# Editing a nanobody against a protochlorophyllide reductase subunit B-like domain

The surface this nanobody covers is a mostly helical patch, where a tyrosine and several aliphatic side chains lie among acidic residues and a lysine. It belongs to a light-independent protochlorophyllide reductase subunit B-like C-terminal domain-containing protein from Pseudomonadota.

Target sequence: MPEKQLETAGAEAGDTATLDAPTDAPTWTPDAEQELKKIPFFVRGKVKRNTERFAQARGDREITVETLYDAKAHYSA

Starting nanobody (VHH, 117 residues): QVQLQESGGGLVQPGGSLRLSCAASGFIDDIIFERWYRQAPGEEREFVAFIFELYGRANYADSVKGRFTISRDNGKNTLYLQMNSLKPEDTAVYFCVAVVTGFTESWGQGTQVTVSS

A model of the two together, with the target as the first chain:
């Protein structure tokens, strides 16, 4: 792994530099994070939590744009 | 804004076929996925099918699998529901729904499908 400023070698699927990021927590793809920002600010926290709960229940390791909208379909009934 | 207009409903005998259309206009590039719902009198709306165009994926309610096909003609900005082997329990008002970026939904007015002898 290159040690230039573009990398942090971590123990995990994420690129966290913190000391205790869990390896089994789902991670958001860059596309999904950009899509999350399009959602109105005042509901964004709830959408994020619901999507993470939905992904965890399915055993997903990654949250993609598809995951985000699958979760919306699930909770919107 | 996205505007949706359904058509293609009608009266058909059991075992027959219909194709519903849902024409989209307005800011159609914002559409993320589209769905069909149906609602019989006195019942809650029921999911029928959806298509997630970005990923080329379609899903169906168990009650319609193998009989209904959702598809899209991108050149006409039109969503279709091909309904084959229709049964009396398929009688309902069918709605198309577009889910657009930012979690906004647009609904059509609905089209009546009646399956009866």
């Amino acid at each position: 792994m290159p040690e230039k400023q573009l990398e942090t070698a971590g123990a995990e699927a994420g690129d966290t530099a913190t000391l205790d990021a869990p390896t089994d927590a789902p991670t958001w793809t860059p596309d999904a994070e950009q899509e999350l920002k399009k959602i109105p600010f005042f509901v964004r926290g709830k959408v994020k939590r619901n999507t993470e709960r939905f992904a965890q229940a399915r055993g997903d390791r990654e949250i993609t744009v598809e995951t985000l909208y699958d979760a919306k379909a699930h909770y919107s009934a | 804004q996205v505007q949706l207009q359904e058509s293609g409903g009608g009266l058909v005998q059991p075992g027959g076929s219909l194709r519903l259309s849902c024409a989209a206009s307005g800011f159609i590039d914002d559409i993320i996925f589209e769905r069909w719902y149906r609602q019989a009198p006195g019942e809650e709306r029921e999911f029928v099918a959806f298509i997630f165009e970005l990923y080329g994926r379609a899903n169906y309610a168990d009650s319609v699998k193998g009989r209904f096909t959702i598809s899209r003609d991108n050149g006409k900005n039109t969503l279709y529901l091909q309904m084959n082997s229709l049964k009396p329990e398929d009688t309902a008002v069918y709605f198309c729904v577009a889910v657009v970026t930012g979690f906004t939904e647009s609904w059509g007015q609905g089209t009546q499908v009646t399956v009866s002898s």

Numbering is sequential along each chain, without an antibody scheme. Nothing here is measured: the structures are predictions, and every effect on binding is a computational judgment of the predicted interface.

All three binding loops of the nanobody reach the target. CDR1 lies against target Y69 and A73, CDR2 faces target E66, Y69 and D70, and CDR3 meets target E35, I39, V47, L68, Y69 and K72. Each mutant is made from and compared with the baseline, meaning the best design so far.

## F103→V

The edit F103→V in CDR3 makes computed binding go down. The binder's phenylalanine rests against target I39, V47, L68, Y69 and K72, a largely hydrophobic site. Valine is also nonpolar but probably too short to span these residues, although the mutant cannot be placed reliably enough to check. F103 stays.

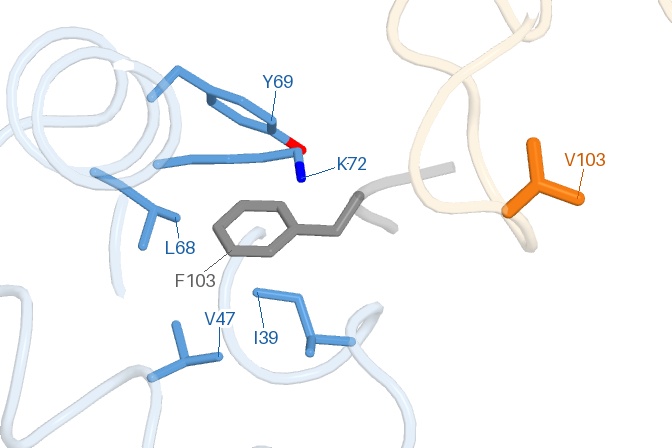
F103→V is overlaid on the baseline pose, with the old side chain gray, the new one orange, and target I39, V47, L68, Y69 and K72 blue. Throughout, dashed lines are the polar contacts of just the one model drawn; the text goes by what most predictions agree on, which may be fewer bonds.

## F103→W

With F103→W, the modelled interaction gets weaker. Tryptophan keeps an aromatic face for target I39, V47 and L68, but its fused rings may fit poorly where a single ring sits. Its contacts are uncertain, and the edit is dropped.

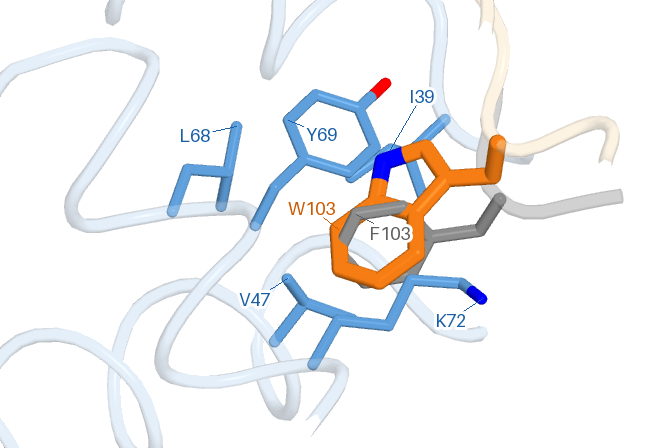
F103→W is shown with target I39, V47, L68, Y69 and K72.

## I32→W

The modelled interface deteriorates when CDR1 receives I32→W. Binder I32 leans on target Y69, a natural pairing of hydrocarbon and ring. Tryptophan may crowd a spot where all three loops converge, but no dependable arrangement emerges to confirm this. The baseline keeps I32.

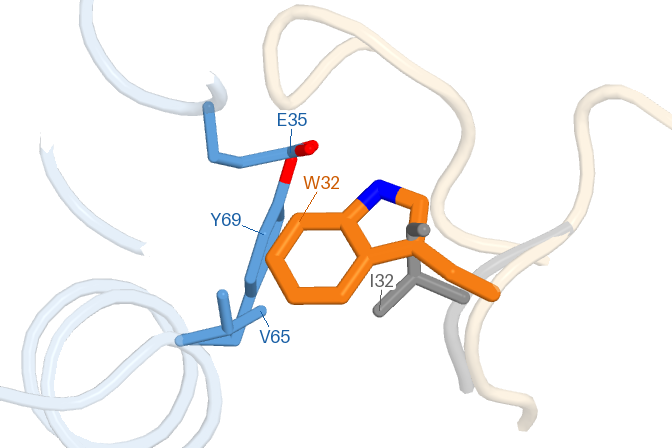
I32→W is overlaid on the baseline pose near target E35, V65 and Y69.

## F103→Y

Computed binding goes down with F103→Y. Tyrosine preserves the ring that meets the target's hydrophobic site and adds a hydroxyl. Burying a hydroxyl is costly unless it finds a hydrogen-bond partner, which it may fail to do in this setting. The mutant's placement is unclear, and the starting design remains the baseline.

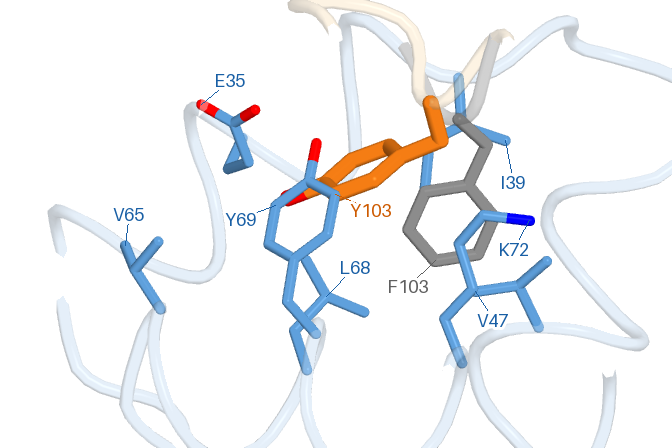
F103→Y is superimposed on the baseline pose among target residues including I39, V47, L68, Y69 and K72.

## F33→M

With F33→M in CDR1, computed binding goes up. Binder F33 touches target Y69 and A73, whereas methionine keeps only Y69. Elsewhere, binder G102 gains a backbone hydrogen bond to target E35 and binder E105 settles against target K72, while binder Y55 loses its packing with target E66.

The flexible methionine may let CDR3 seat more closely, so an edit's benefit can lie away from the edited residue. This mutant becomes the baseline.

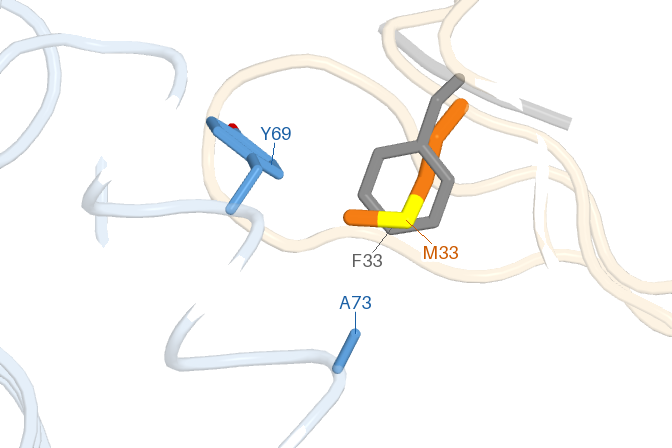
F33→M is shown beside target Y69 and A73.

## R35→Q/R57→Y/F103→Q

The combination R35→Q/R57→Y/F103→Q makes the modelled interaction much weaker. In the baseline, binder R35 in CDR1 touches target A73, binder R57 in CDR2 forms salt bridges with target E66 and D70, and binder F103 occupies the hydrophobic site.

The edits remove positive charge facing the acids and replace a nonpolar ring with an amide. Either could be costly, but the mutant has no trustworthy placement and the effects cannot be separated. None of the edits is kept.

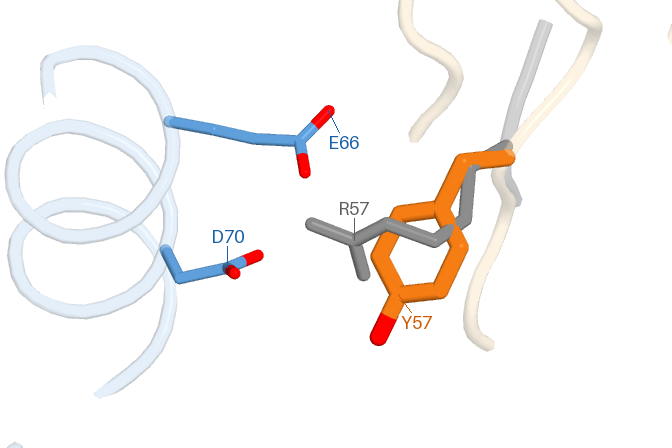
R57→Y is overlaid on the baseline pose beside target E66 and D70.

## F103→Y with M33 in place

On the baseline carrying M33, F103→Y again makes the modelled interface deteriorate. Binder F103 has the same target neighbours as before, and the tyrosine's contacts remain unresolved. Methionine in CDR1 is apparently not enough to accommodate the hydroxyl, so F103 stays.

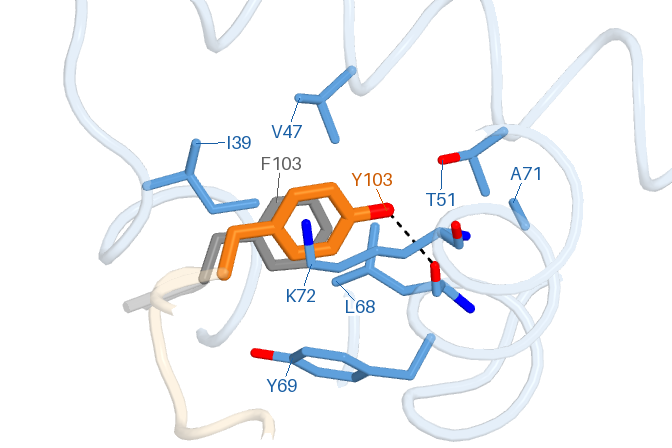
F103→Y is shown with target I39, V47, T51, L68, Y69, A71 and K72.

## R57→H

Computed binding goes down sharply with R57→H. The binder's arginine offers a long, positively charged side chain to target E66 and D70, while histidine is shorter and mostly uncharged at neutral pH. No reliable complex is predicted, but this single edit suggests that the salt bridges matter greatly. R57 is retained.

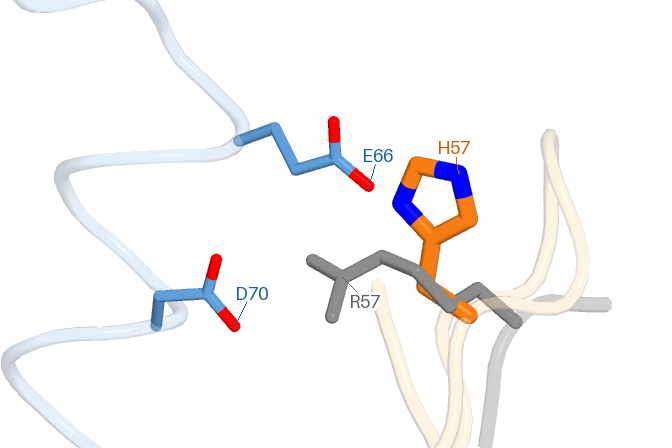
R57→H is shown with target E66 and D70.

## F103→W with M33 in place

Repeating F103→W on the current baseline leaves the modelled interaction much weaker. The phenylalanine's contacts with the target's hydrophobic site have no clear counterpart in the mutant. A loss in both backgrounds supports the inference that tryptophan's shape suits the site poorly, and the edit is discarded.

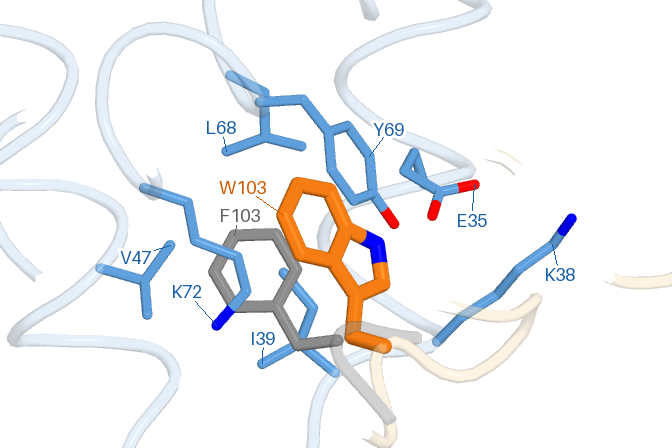
F103→W is laid over the baseline pose near target E35, K38, I39, V47, L68, Y69 and K72.

## T101→R/G102→P/F103→W

Under the CDR3 edits T101→R/G102→P/F103→W, the modelled interface deteriorates severely. In the baseline, binder T101 lies against target E35, and the backbone of binder G102 hydrogen-bonds to target E35 and Y69.

Proline lacks a backbone NH and restricts the loop's shape, so it could disrupt this bonding. However, tryptophan alone already causes a large loss, and the mutant's uncertain structure cannot show what the other edits add. The baseline stands.

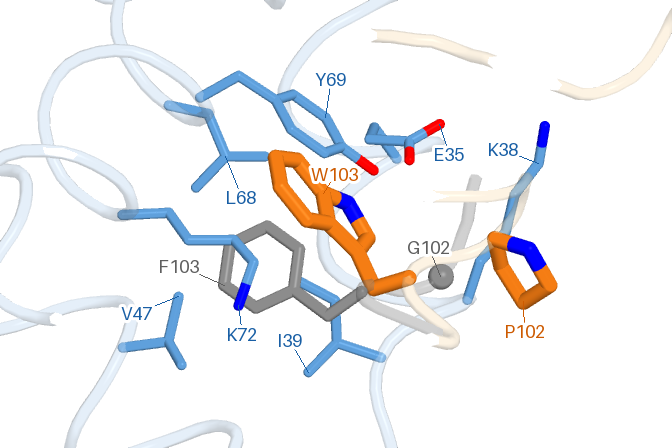
F103→W and G102→P are overlaid on the baseline pose with target residues including E35, I39, V47 and Y69.

## Y55→S

The CDR2 edit Y55→S makes the modelled interaction stronger. Binder Y55 only grazes target E66, whereas serine hydrogen-bonds to it. The shorter side chain seems to put its hydroxyl at a better distance from the acid. Meanwhile, binder F103 gains a backbone hydrogen bond to target Y69, and binder E105 loses its packing against target K72. S55 joins M33 in the baseline.

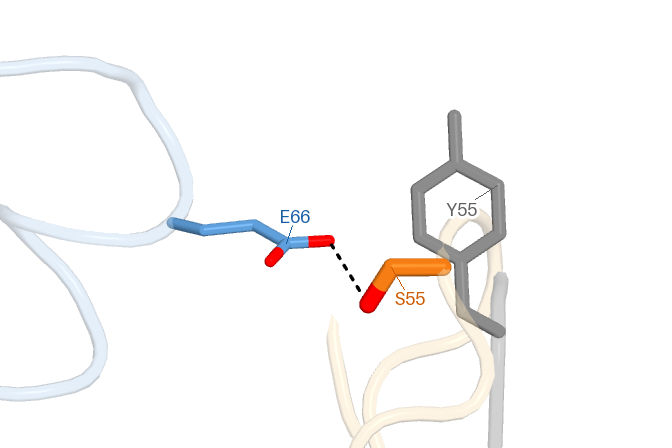
Y55→S is shown next to target E66.

## F52→W/L54→V/F103→Y

With F52→W/L54→V/F103→Y, computed binding goes down steeply. In CDR2, binder F52 lies across target E66, Y69 and D70, while binder L54 makes no lasting contact. Tryptophan may be too bulky at position 52, but F103→Y has its own earlier losses and valine could alter the loop. The new contacts cannot be established, and all three edits are dropped.

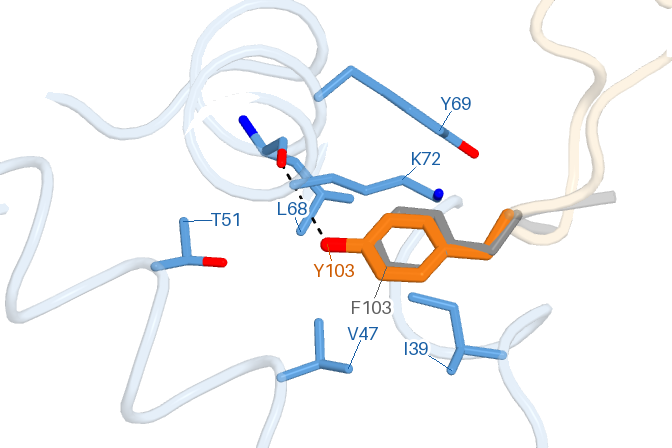
F103→Y is shown among target I39, V47, T51, L68, Y69 and K72.

## S55→Y/T101→N/G102→R

The modelled interaction gets far weaker with S55→Y/T101→N/G102→R. Restoring tyrosine removes the serine that bonds to target E66, and the other edits alter the CDR3 segment facing target E35 and Y69. Glycine can adopt backbone angles that arginine disfavors, so the loop may be distorted. This remains conjecture without a settled structure, and the baseline is unchanged.

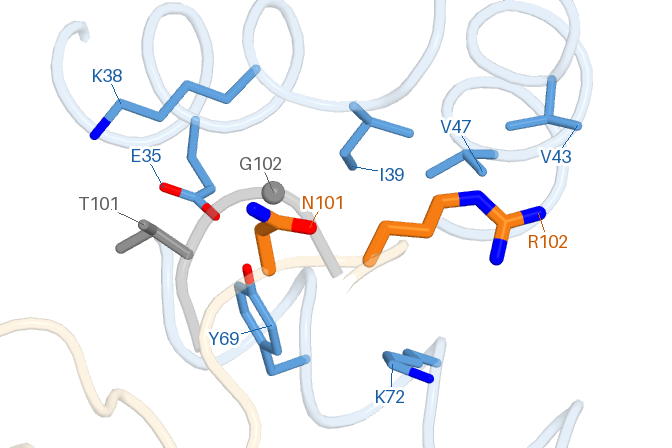
G102→R and T101→N are superimposed on the baseline pose near target residues including E35, K38, I39 and Y69.

## L54→H/S55→N/T101→F

The edits L54→H/S55→N/T101→F make the modelled interface deteriorate greatly. Binder L54 has no steady contact to lose, but asparagine may not reproduce the bond from binder S55 to target E66. Phenylalanine at 101 also brings a large nonpolar ring toward the charged target E35. The mutant's position is poorly defined, so no single cause can be assigned, and nothing is carried forward.

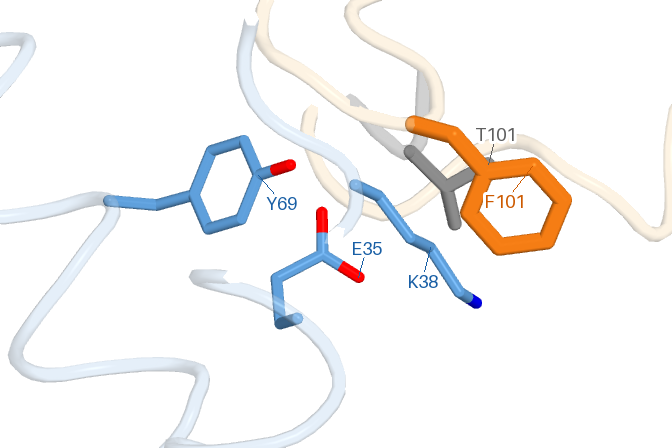
T101→F is overlaid on the baseline pose with target E35, K38 and Y69.

## F52→Y/V99→F/F103→Y

With F52→Y/V99→F/F103→Y, computed binding goes up sharply. Binder Y52 keeps the ring contacts with target E66, Y69 and D70, and adds hydrogen bonds to the D70 side chain and the backbone of E66 and D70. In CDR3, binder F99 retains valine's contacts with target Y69 and K72 and extends to A73.

Binder Y103 still occupies the hydrophobic site and now hydrogen-bonds to the backbone of target L68 and K72. Its own backbone bonds to target K72 as well as Y69.

Since F103→Y alone is unfavorable on earlier baselines, the surrounding edits may position its hydroxyl where it finds partners. No mutant isolates the source of the gain, so the credit belongs to the combination, which becomes the baseline.

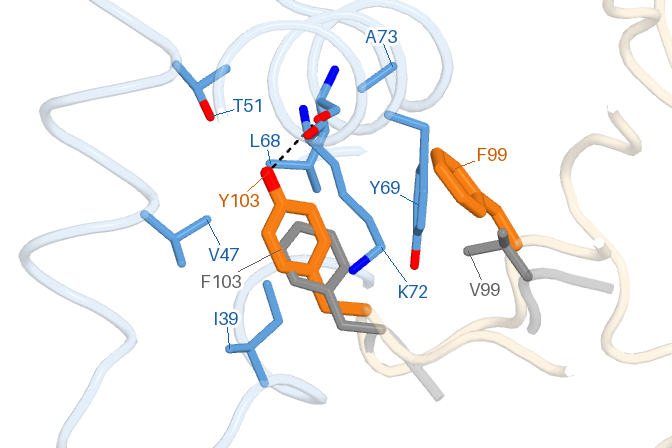
F103→Y and V99→F are shown with target I39, V47, T51, L68, Y69, K72 and A73.

## Y52→S

After Y52→S, the modelled interaction is much weaker. Binder Y52 supplies both a ring against target E66, Y69 and D70 and hydrogen bonds to the acidic residues. Serine keeps a hydroxyl but loses the surface and reach of the ring, which probably explains the loss, though its contacts are undetermined. Y52 stays.

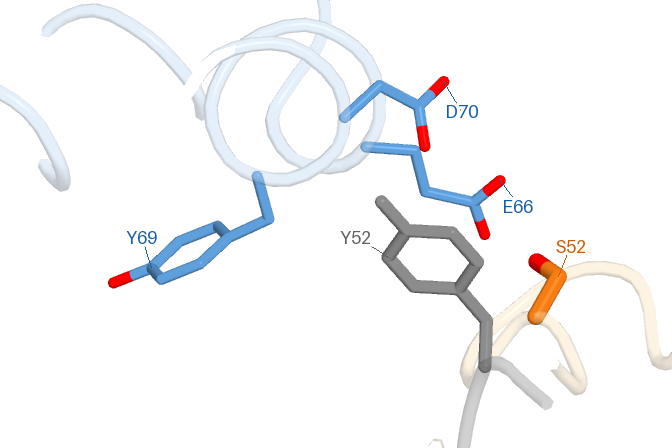
Y52→S is overlaid on the baseline pose beside target E66, Y69 and D70.

## The resulting design: F33→M/F52→Y/Y55→S/V99→F/F103→Y

The best design overall carries these five edits. Its computed binding is far stronger than that of the start, and its interface is predicted with confidence.

Final sequence: QVQLQESGGGLVQPGGSLRLSCAASGFIDDIIMERWYRQAPGEEREFVAFIYELSGRANYADSVKGRFTISRDNGKNTLYLQMNSLKPEDTAVYFCVAFVTGYTESWGQGTQVTVSS

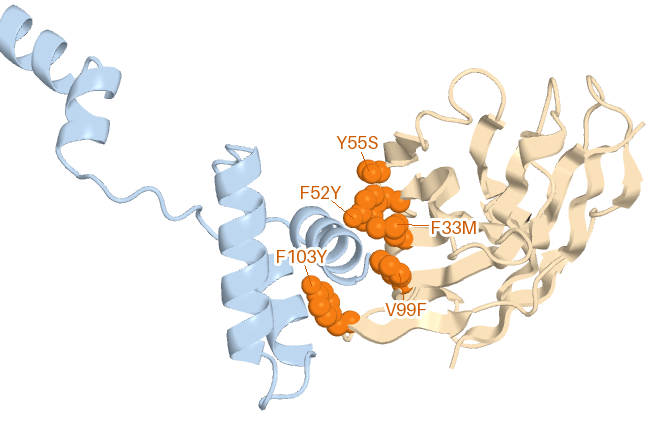
The whole final complex shows the target in pale blue and the binder in pale orange, with side chains that differ from the start as orange spheres.

## What this target wants from a binder

The predictions favor a binder that surrounds target Y69 with nonpolar surface and supplies polar partners nearby. Binder I32 and M33 approach that tyrosine from CDR1, while Y52, F99 and Y103 provide single aromatic rings. At binder position 103, facing target I39, V47 and L68, phenylalanine outperforms every lone replacement tried. Tyrosine is favored there only in the design that also has Y52 and F99.

Opposite target E66 and D70, the predictions favor a long cation at binder position 57, a small hydrogen-bond donor at 55, and a ring at 52. Binder T101 and G102 supply hydrogen bonds around target E35 and Y69, although they are edited only in combinations. Binder E105 pairs with target K72 but is never varied.

The predictions argue against tryptophan at binder positions 32 and 103, small side chains at 52 and 103, and loss of the charge at 57. More tentatively, they discourage larger or more rigid residues at 101 and 102.